Scientist: The target is a gamma-glutamylcyclotransferase AIG2-like domain-containing protein.

Target sequence: MQTVFVYGTLRAGEVNDIREAAARNEIAEPNLLGTATVRGHLFDFGAYPGLVADEQGVDVIGDVYEIDDELVAVLDEIEAVFPGVEGRFLAREVMVKVDDNVVNCRFYPVTPHAAKGLPEIKSGDWVQYRTTR

Starting binder: SADEKAEEMVEVRKLKFLHQAQDKIKESTNKKVIKQLKKYIKKADKQMSKKLDKFLKKHHGHHTHKQDNKLYKQVFKISKKYAKKVYKTVKANQ

Here is the predicted structure of the unmutated complex.
Amino acid sequence: MQTVFVYGTLRAGEVNDIREAAARNEIAEPNLLGTATVRGHLFDFGAYPGLVADEQGVDVIGDVYEIDDELVAVLDEIEAVFPGVEGRFLAREVMVKVDDNVVNCRFYPVTPHAAKGLPEIKSGDWVQYRTTR
Amino acid sequence: SADEKAEEMVEVRKLKFLHQAQDKIKESTNKKVIKQLKKYIKKADKQMSKKLDKFLKKHHGHHTHKQDNKLYKQVFKISKKYAKKVYKTVKANQ
Repeated sequence: MQTVFVYGTLRAGEVNDIREAAARNEIAEPNLLGTATVRGHLFDFGAYPGLVADEQGVDVIGDVYEIDDELVAVLDEIEAVFPGVEGRFLAREVMVKVDDNVVNCRFYPVTPHAAKGLPEIKSGDWVQYRTTR
Repeated sequence: SADEKAEEMVEVRKLKFLHQAQDKIKESTNKKVIKQLKKYIKKADKQMSKKLDKFLKKHHGHHTHKQDNKLYKQVFKISKKYAKKVYKTVKANQ
């Protein structure tokens, strides 16, 4: 079991909804622990957002799931994280507070360079931004 | 609709590859590298679009999770192939 923080297309109701991804791959259903935030800057890449982690940023809203280890490879595929290939998205870990618990979560930030010059989503909320733009 | 969702899923994956390759073009001052990367982008986009088009024609909006997953794995295989080609081209010309 691993814990993941998802802030974009993997969120509930979004195009790559993590629960649907698990079902398609016949992997155990992810367990939603709640919503939480990660400090940073959220950017509009058009069809998906990218988070640049930064303690000086804003609260970026996401869903926290406990997942089967088998689902990690699927998430890496969706986020285009390729072993040995430099890309925009990275696989990293961050301590996330969910209610009164602090958990170490896998998440997929982007490099600051990849976000350069893109529109910032100042609210830190991809789902709200996508539905209102 | 099921077709619209498959289209959106493939589009997101296409754009992630496209943006990664565009970053390498933006970082490069080598005209031969830029031209080769643009060629890879065009080839990858065409191949992924062809997979989606064939999938939509074959299933006519009636496809299972297993059929969807097969499409997504095929699209991923193409994107991985061209991501490696982009990386090798850039590295060989540093």

All structures, and all verdicts on whether a mutation helps, harms or preserves binding, are computed rather than measured.

The first variant changes the binder's helix 3: asparagine 69 to serine, phenylalanine 76 to tyrosine and tyrosine 87 to tryptophan. On the target, the asparagine touches Arg24 and Asn25, the phenylalanine Glu77 and Phe82, and the tyrosine Val85. Is it predicted to bind more poorly?

Colleague: No, predicted binding is comparable, so the starting binder remains the working design. The new tyrosine and tryptophan hydrogen-bond to the target backbone at Val81 and Gly84 respectively, perhaps merely replacing bonds to water.

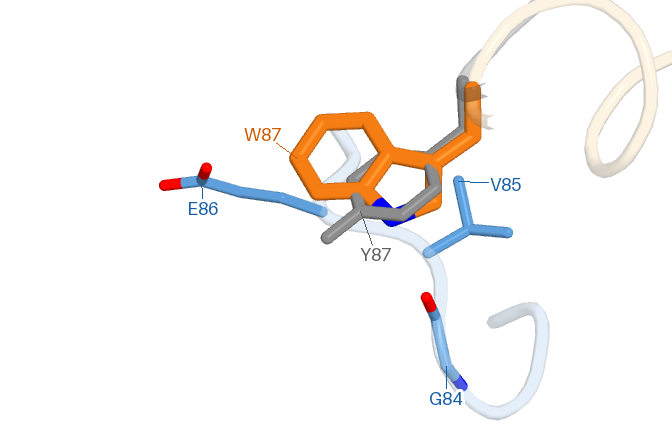
Tyrosine 87 to tryptophan, with the old side chain gray, the new one orange, and target Gly84, Val85 and Glu86 blue. Each close-up shows one of several predicted models, with close polar atoms joined by dashes; the description keeps to bonds found in a majority of the models.

Scientist: Next come glutamate 8 to valine and glutamine 20 to leucine in helix 1, with lysine 80 to aspartate in helix 3. The glutamate rests on target Val15, the glutamine on Gly87 and Arg88, and the lysine on Phe82. True or false: this should favor binding.

Colleague: False; computed binding is about the same. Binder Val8 and Asp80 keep the old packing partners, while Leu20 only grazes the target loop.

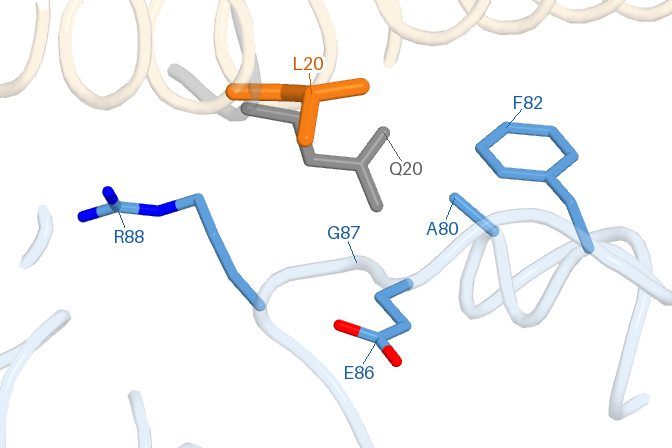
Glutamine 20 to leucine, near target Glu86, Gly87 and Arg88.

Scientist: How does binding shift with methionine 9 to glutamine, glutamate 27 to threonine and lysine 66 to arginine? In helix 1, the methionine contacts target Val15 and Asn16, and the glutamate hydrogen-bonds to His113. The helix 3 lysine pairs with target Glu26.

Colleague: It shifts downward in the prediction. No reliable binding arrangement emerges, so contacts cannot explain the loss.

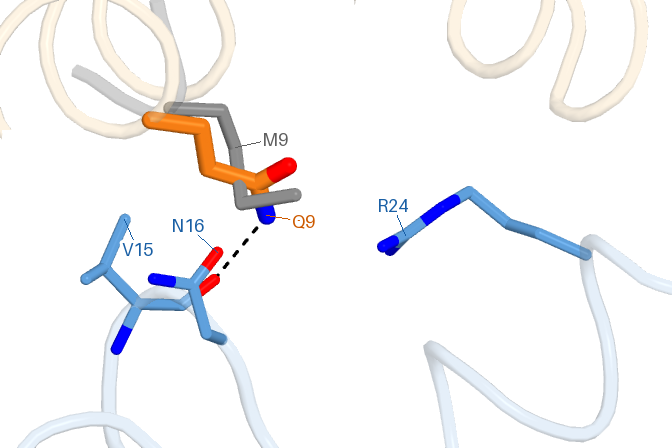
Methionine 9 to glutamine, near target Val15, Asn16 and Arg24.

Scientist: Phenylalanine 76 to asparagine removes the ring lying against target Glu77 and Phe82. Is weaker binding expected?

Colleague: No, modelled binding is comparable. The asparagine only brushes target Glu77, suggesting that the ring's packing is dispensable.

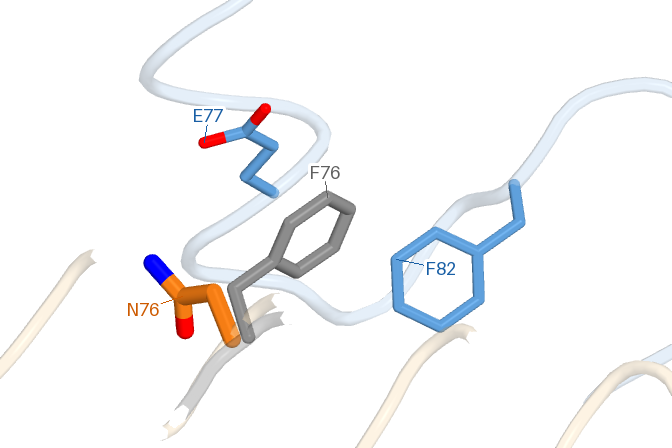
Phenylalanine 76 to asparagine, beside target Glu77 and Phe82.

Scientist: Binder Ala83, in helix 3, sits against target Phe82. True or false: alanine 83 to glycine should favor binding.

Colleague: False; it is predicted to disfavor binding. Glycine makes no lasting target contact. The methyl group probably supplies useful nonpolar packing, and glycine may also loosen the helix.

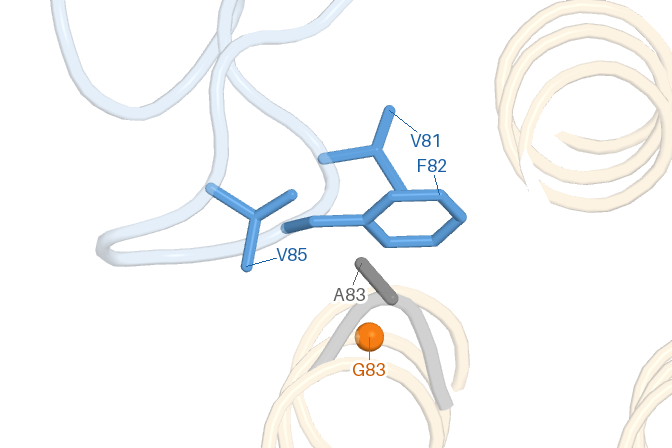
Alanine 83 to glycine, near target Val81, Phe82 and Val85.

Scientist: Does binding shift with methionine 9 to glutamine alone, at the contact with target Val15 and Asn16?

Colleague: Predicted binding hardly moves. Glutamine still touches target Val15 and hydrogen-bonds to its backbone. The earlier loss therefore probably involves the mutations at binder positions 27 or 66, or the combination.

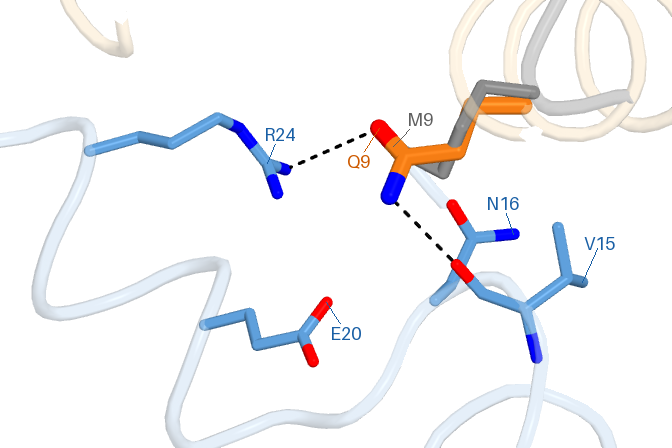
Methionine 9 to glutamine, with target Val15, Asn16, Glu20 and Arg24.

Scientist: Binder His19, in helix 1, hydrogen-bonds to target Tyr48 and lies against both it and Arg88. Should histidine 19 to glutamate bind more poorly?

Colleague: Yes, computed binding is weaker. Glutamate keeps the hydrogen bond and gains a salt bridge to target Arg88, but loses the packing against Tyr48. That ring contact seems worth more than the added charge pair.

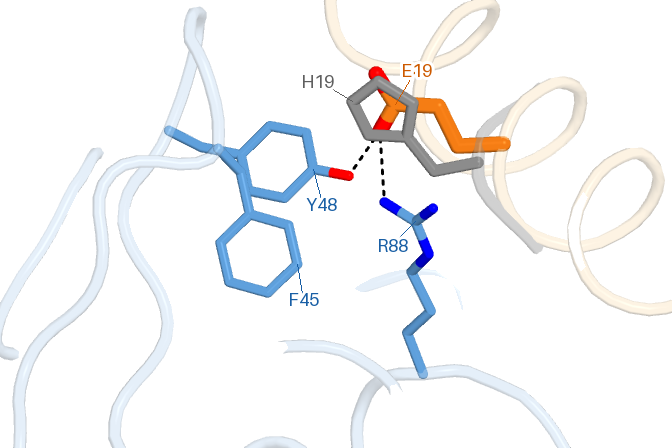
Histidine 19 to glutamate, among target Phe45, Tyr48 and Arg88.

Scientist: True or false: tyrosine 87 to arginine, replacing the ring on target Val85, should favor binding.

Colleague: False; predicted binding falls. Arginine still reaches target Val85 and hydrogen-bonds to the Gly84 backbone, but a flexible, charged chain may cover valine less well than a ring.

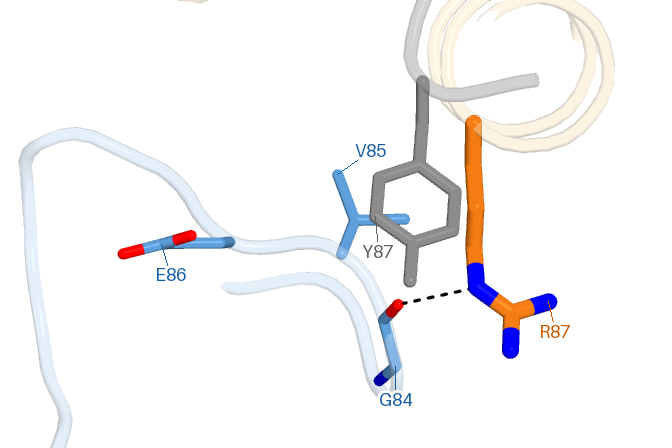
Tyrosine 87 to arginine, beside target Gly84, Val85 and Glu86.

Scientist: How does binding respond to glutamine 20 to arginine, where the glutamine meets target Gly87 and Arg88?

Colleague: Predicted binding rises, and this becomes the working design. Arginine hydrogen-bonds to the target backbone at Ala80 and Glu86 and leans on Phe82. Its greater reach probably lets it engage this loop more fully.

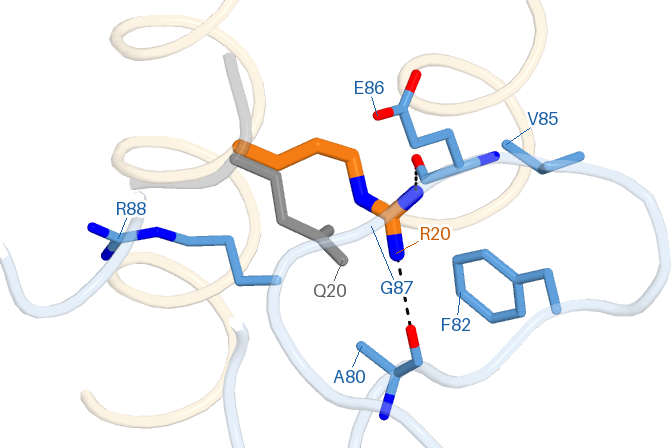
Glutamine 20 to arginine, with target Ala80, Phe82, Glu86, Gly87 and Arg88.

Scientist: Is arginine 20 to phenylalanine, which gives up those backbone bonds, expected to bind more poorly?

Colleague: No, computed binding is comparable, though arginine stays. The ring settles against target Val85 and Gly87. Apparently a large side chain can serve here through either packing or hydrogen bonding.

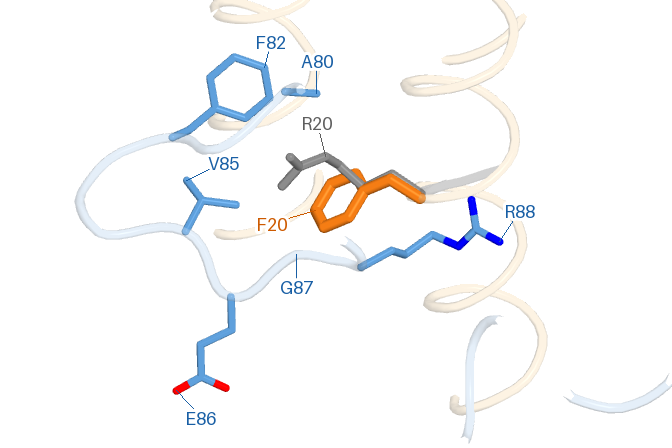
Arginine 20 to phenylalanine, with target Ala80, Phe82, Val85, Glu86 and Gly87.

Scientist: Consider methionine 9 to glutamine, arginine 13 to tyrosine and asparagine 69 to tyrosine. The methionine touches target Val15 and Asn16, the helix 1 arginine skims Asn16 and Ile78, and the asparagine hydrogen-bonds to Asn25 and the Arg24 backbone. True or false: this should favor binding.

Colleague: False; predicted binding is far worse, with no dependable pose. Glutamine at binder position 9 is tolerated alone in the starting design, so the bulky tyrosines are plausible causes, though neither is isolated.

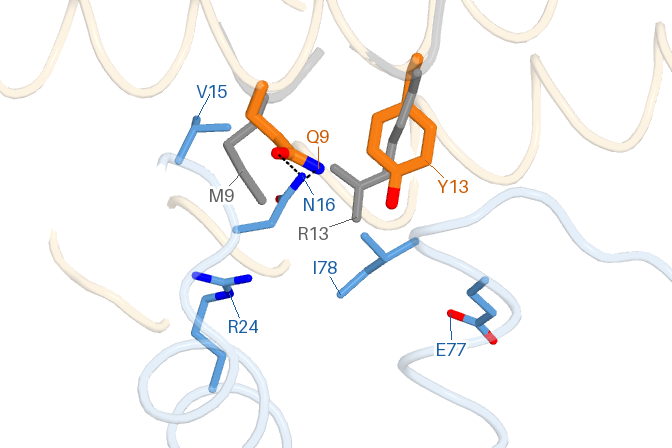
Methionine 9 to glutamine and arginine 13 to tyrosine, near target Val15, Asn16 and Ile78.

Scientist: How does binding shift with tyrosine 87 to aspartate, again at target Val85?

Colleague: Modelled binding drops. Aspartate scarcely reaches the loop, and binder Arg20 loses its contacts with target Ala80 and Phe82. A short acid probably covers target Val85 poorly and may be repelled by Glu86.

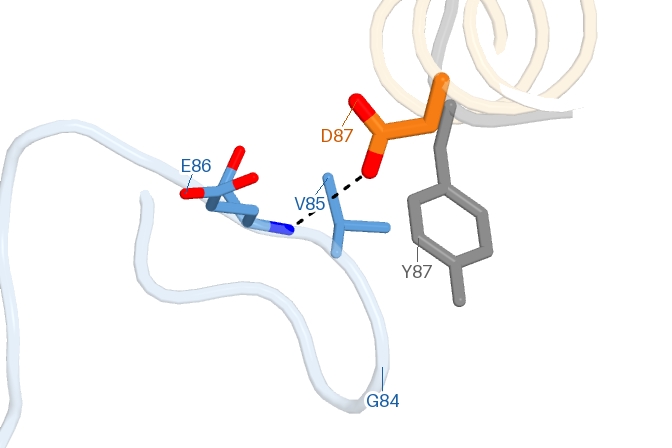
Tyrosine 87 to aspartate, beside target Gly84, Val85 and Glu86.

Scientist: Should phenylalanine 76 to glutamine, at the contact with target Glu77 and Phe82, weaken binding?

Colleague: No, predicted binding is similar. Glutamine makes only glancing contact with target Glu77 and Ile78, and binder Lys73 loses its salt bridge to target Glu77. Neither ring nor bridge appears essential.

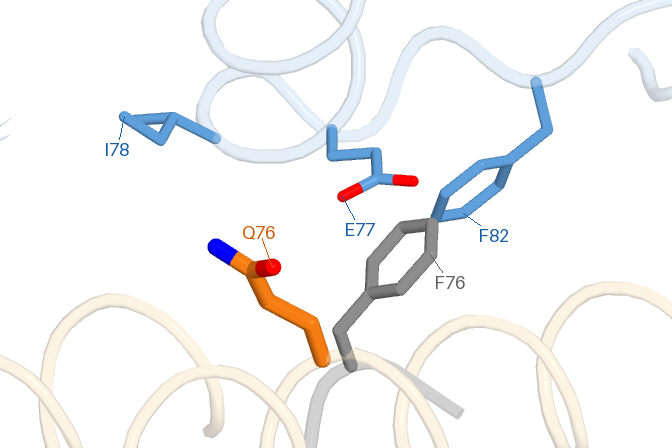
Phenylalanine 76 to glutamine, near target Glu77, Ile78 and Phe82.

Scientist: Now take valine 12 to alanine and leucine 15 to alanine in helix 1, plus lysine 80 to tyrosine. The valine lightly touches target Val15, Asn16, Ala47 and Tyr48, the leucine meets Ala47, and the lysine Phe82. True or false: this should favor binding.

Colleague: False; computed binding falls sharply, and the binder's placement is uncertain. Trimming two nonpolar side chains may strip useful packing, but the tyrosine could also contribute.

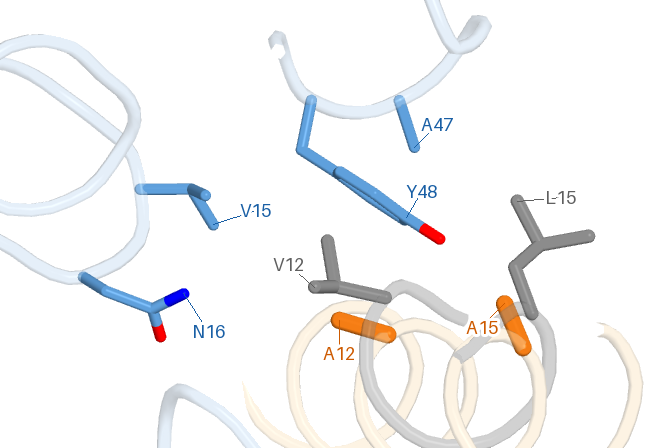
Valine 12 to alanine and leucine 15 to alanine, near target Val15, Asn16, Ala47 and Tyr48.

Scientist: Binder Lys16, in helix 1, lies along target Tyr48 and Phe89, hydrogen-bonds to the Ile78 backbone and pairs with Glu79. How does lysine 16 to phenylalanine shift binding?

Colleague: Downward, by prediction. The ring contacts target Tyr48, Glu79, Ala80 and Phe89 but forms neither polar bond. This site seems to need lysine's charged tip as well as its nonpolar stem.

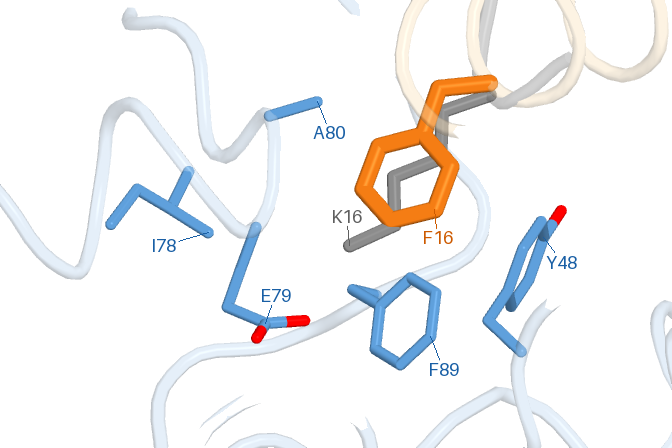
Lysine 16 to phenylalanine, among target Tyr48, Ile78, Glu79, Ala80 and Phe89.

Scientist: Another variant has lysine 5 to phenylalanine and glutamate 8 to lysine in helix 1, with lysine 73 to leucine in helix 3. The original lysines pair with target Glu20 and Glu77 respectively, and the glutamate touches Val15. Is poorer binding expected?

Colleague: Yes, predicted binding is much poorer, and the binder repositions. The phenylalanine meets target Glu14 and Val15, the new lysine grazes Val15, and the leucine rests on Arg24. Losing both salt bridges may unseat the helices, though no mutation is isolated.

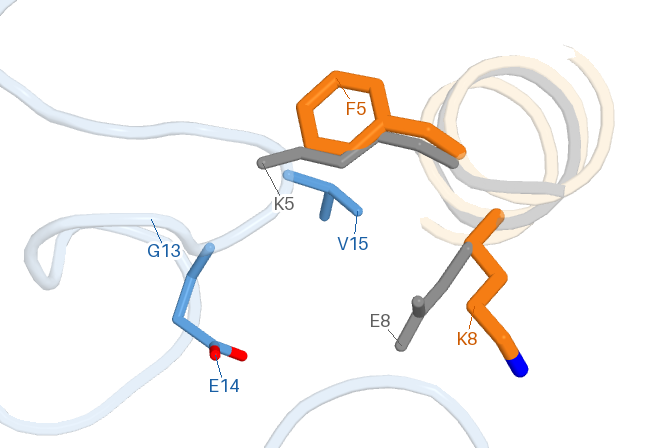
Lysine 5 to phenylalanine and glutamate 8 to lysine, near target Gly13, Glu14 and Val15, with the old binder overlaid on the new pose.

Scientist: Lysine 5 to glutamate, glutamate 8 to arginine and glutamate 27 to lysine reverse the charges facing target Glu20, Val15 and His113 respectively. True or false: this should favor binding.

Colleague: False; modelled binding weakens. The bonds to target Glu20 and His113 disappear. The arginine pairs with target Glu14 but also approaches positively charged Arg130, which may offset that gain.

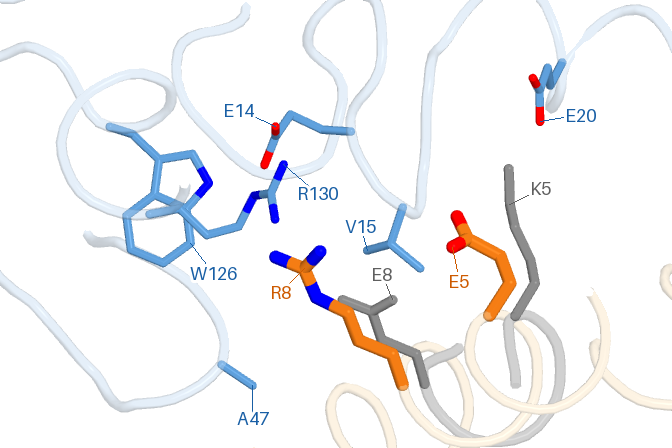
Glutamate 8 to arginine and lysine 5 to glutamate, near target Glu14, Val15, Glu20 and Arg130.

Scientist: How does binding shift, if at all, with lysine 24 to isoleucine in helix 1, plus phenylalanine 76 to leucine and lysine 84 to glutamine in helix 3? On the target, the first lysine pairs with Glu86, the phenylalanine lies against Glu77 and Phe82, and the second lysine just brushes Val85.

Colleague: It shifts steeply downward in the prediction. The binder cannot be placed reliably, so there are no new contacts to explain why. Earlier variants tolerate losing either the salt bridge to target Glu86 or the ring at binder position 76, so the cause may lie in these particular replacements or their combination.

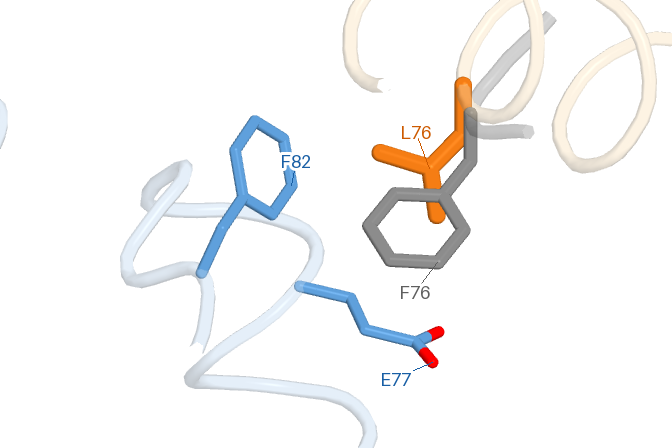
Phenylalanine 76 to leucine, beside target Glu77 and Phe82.

Scientist: Is poorer binding expected with arginine 13 to glutamine, lysine 50 to serine and tyrosine 87 to histidine? The arginine skims target Asn16 and Ile78, the helix 2 lysine has no stable target partner, and the tyrosine covers Val85.

Colleague: No, predicted binding rises greatly, making this the working design. Glutamine hydrogen-bonds to the target's Ile78 backbone, histidine keeps a ring on Val85, and serine stays off the interface. The new bond may help, as may removing a positive charge near target Arg24, but the credit cannot be divided among the mutations.

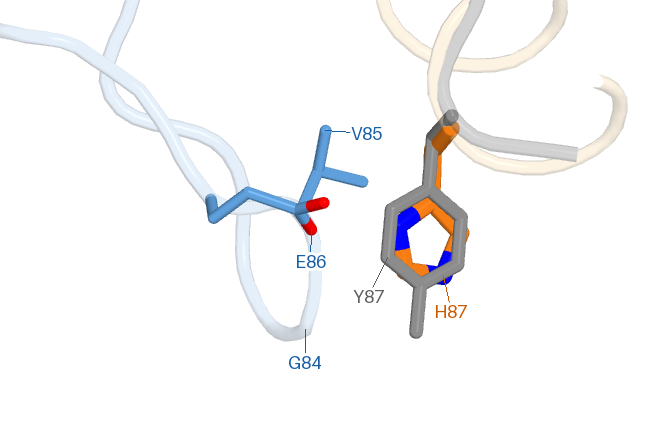
Tyrosine 87 to histidine, beside target Gly84, Val85 and Glu86.

Scientist: Which design is best overall?

Colleague: That one, with a confidently modelled interface and far better predicted binding than the start. It carries arginine 13 to glutamine, glutamine 20 to arginine, lysine 50 to serine and tyrosine 87 to histidine.

Final binder: SADEKAEEMVEVQKLKFLHRAQDKIKESTNKKVIKQLKKYIKKADKQMSSKLDKFLKKHHGHHTHKQDNKLYKQVFKISKKYAKKVHKTVKANQ

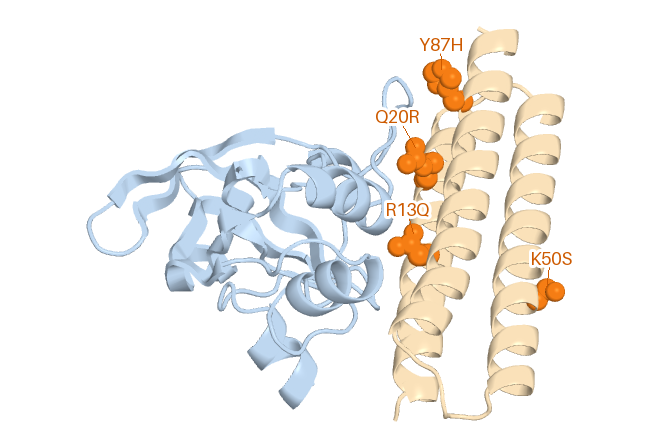
The final complex, with the target pale blue, the binder pale orange and side chains that differ from the start as orange spheres.

Scientist: What does this target want from a binder?

Colleague: On binder helix 1, the predictions favor lysine at 16 to pair with target Glu79, histidine at 19 against target Tyr48, and a large residue at 20, arginine or phenylalanine, against the target loop around Glu86. On helix 3, they favor alanine at 83 against target Phe82 and an uncharged ring at 87 over target Val85. Binder positions 9 and 76 tolerate polar replacements.

Evidence from combined mutations is less certain, but supports the binder's Gln13, nonpolar Val12 and Leu15, a small polar residue at 69, and Lys5 opposite target Glu20. The predictions argue against phenylalanine at binder position 16, glutamate at 19, glycine at 83, and arginine or aspartate at 87. An extra hydrogen bond or salt bridge is not enough to expect a gain, particularly when it costs a well-placed ring.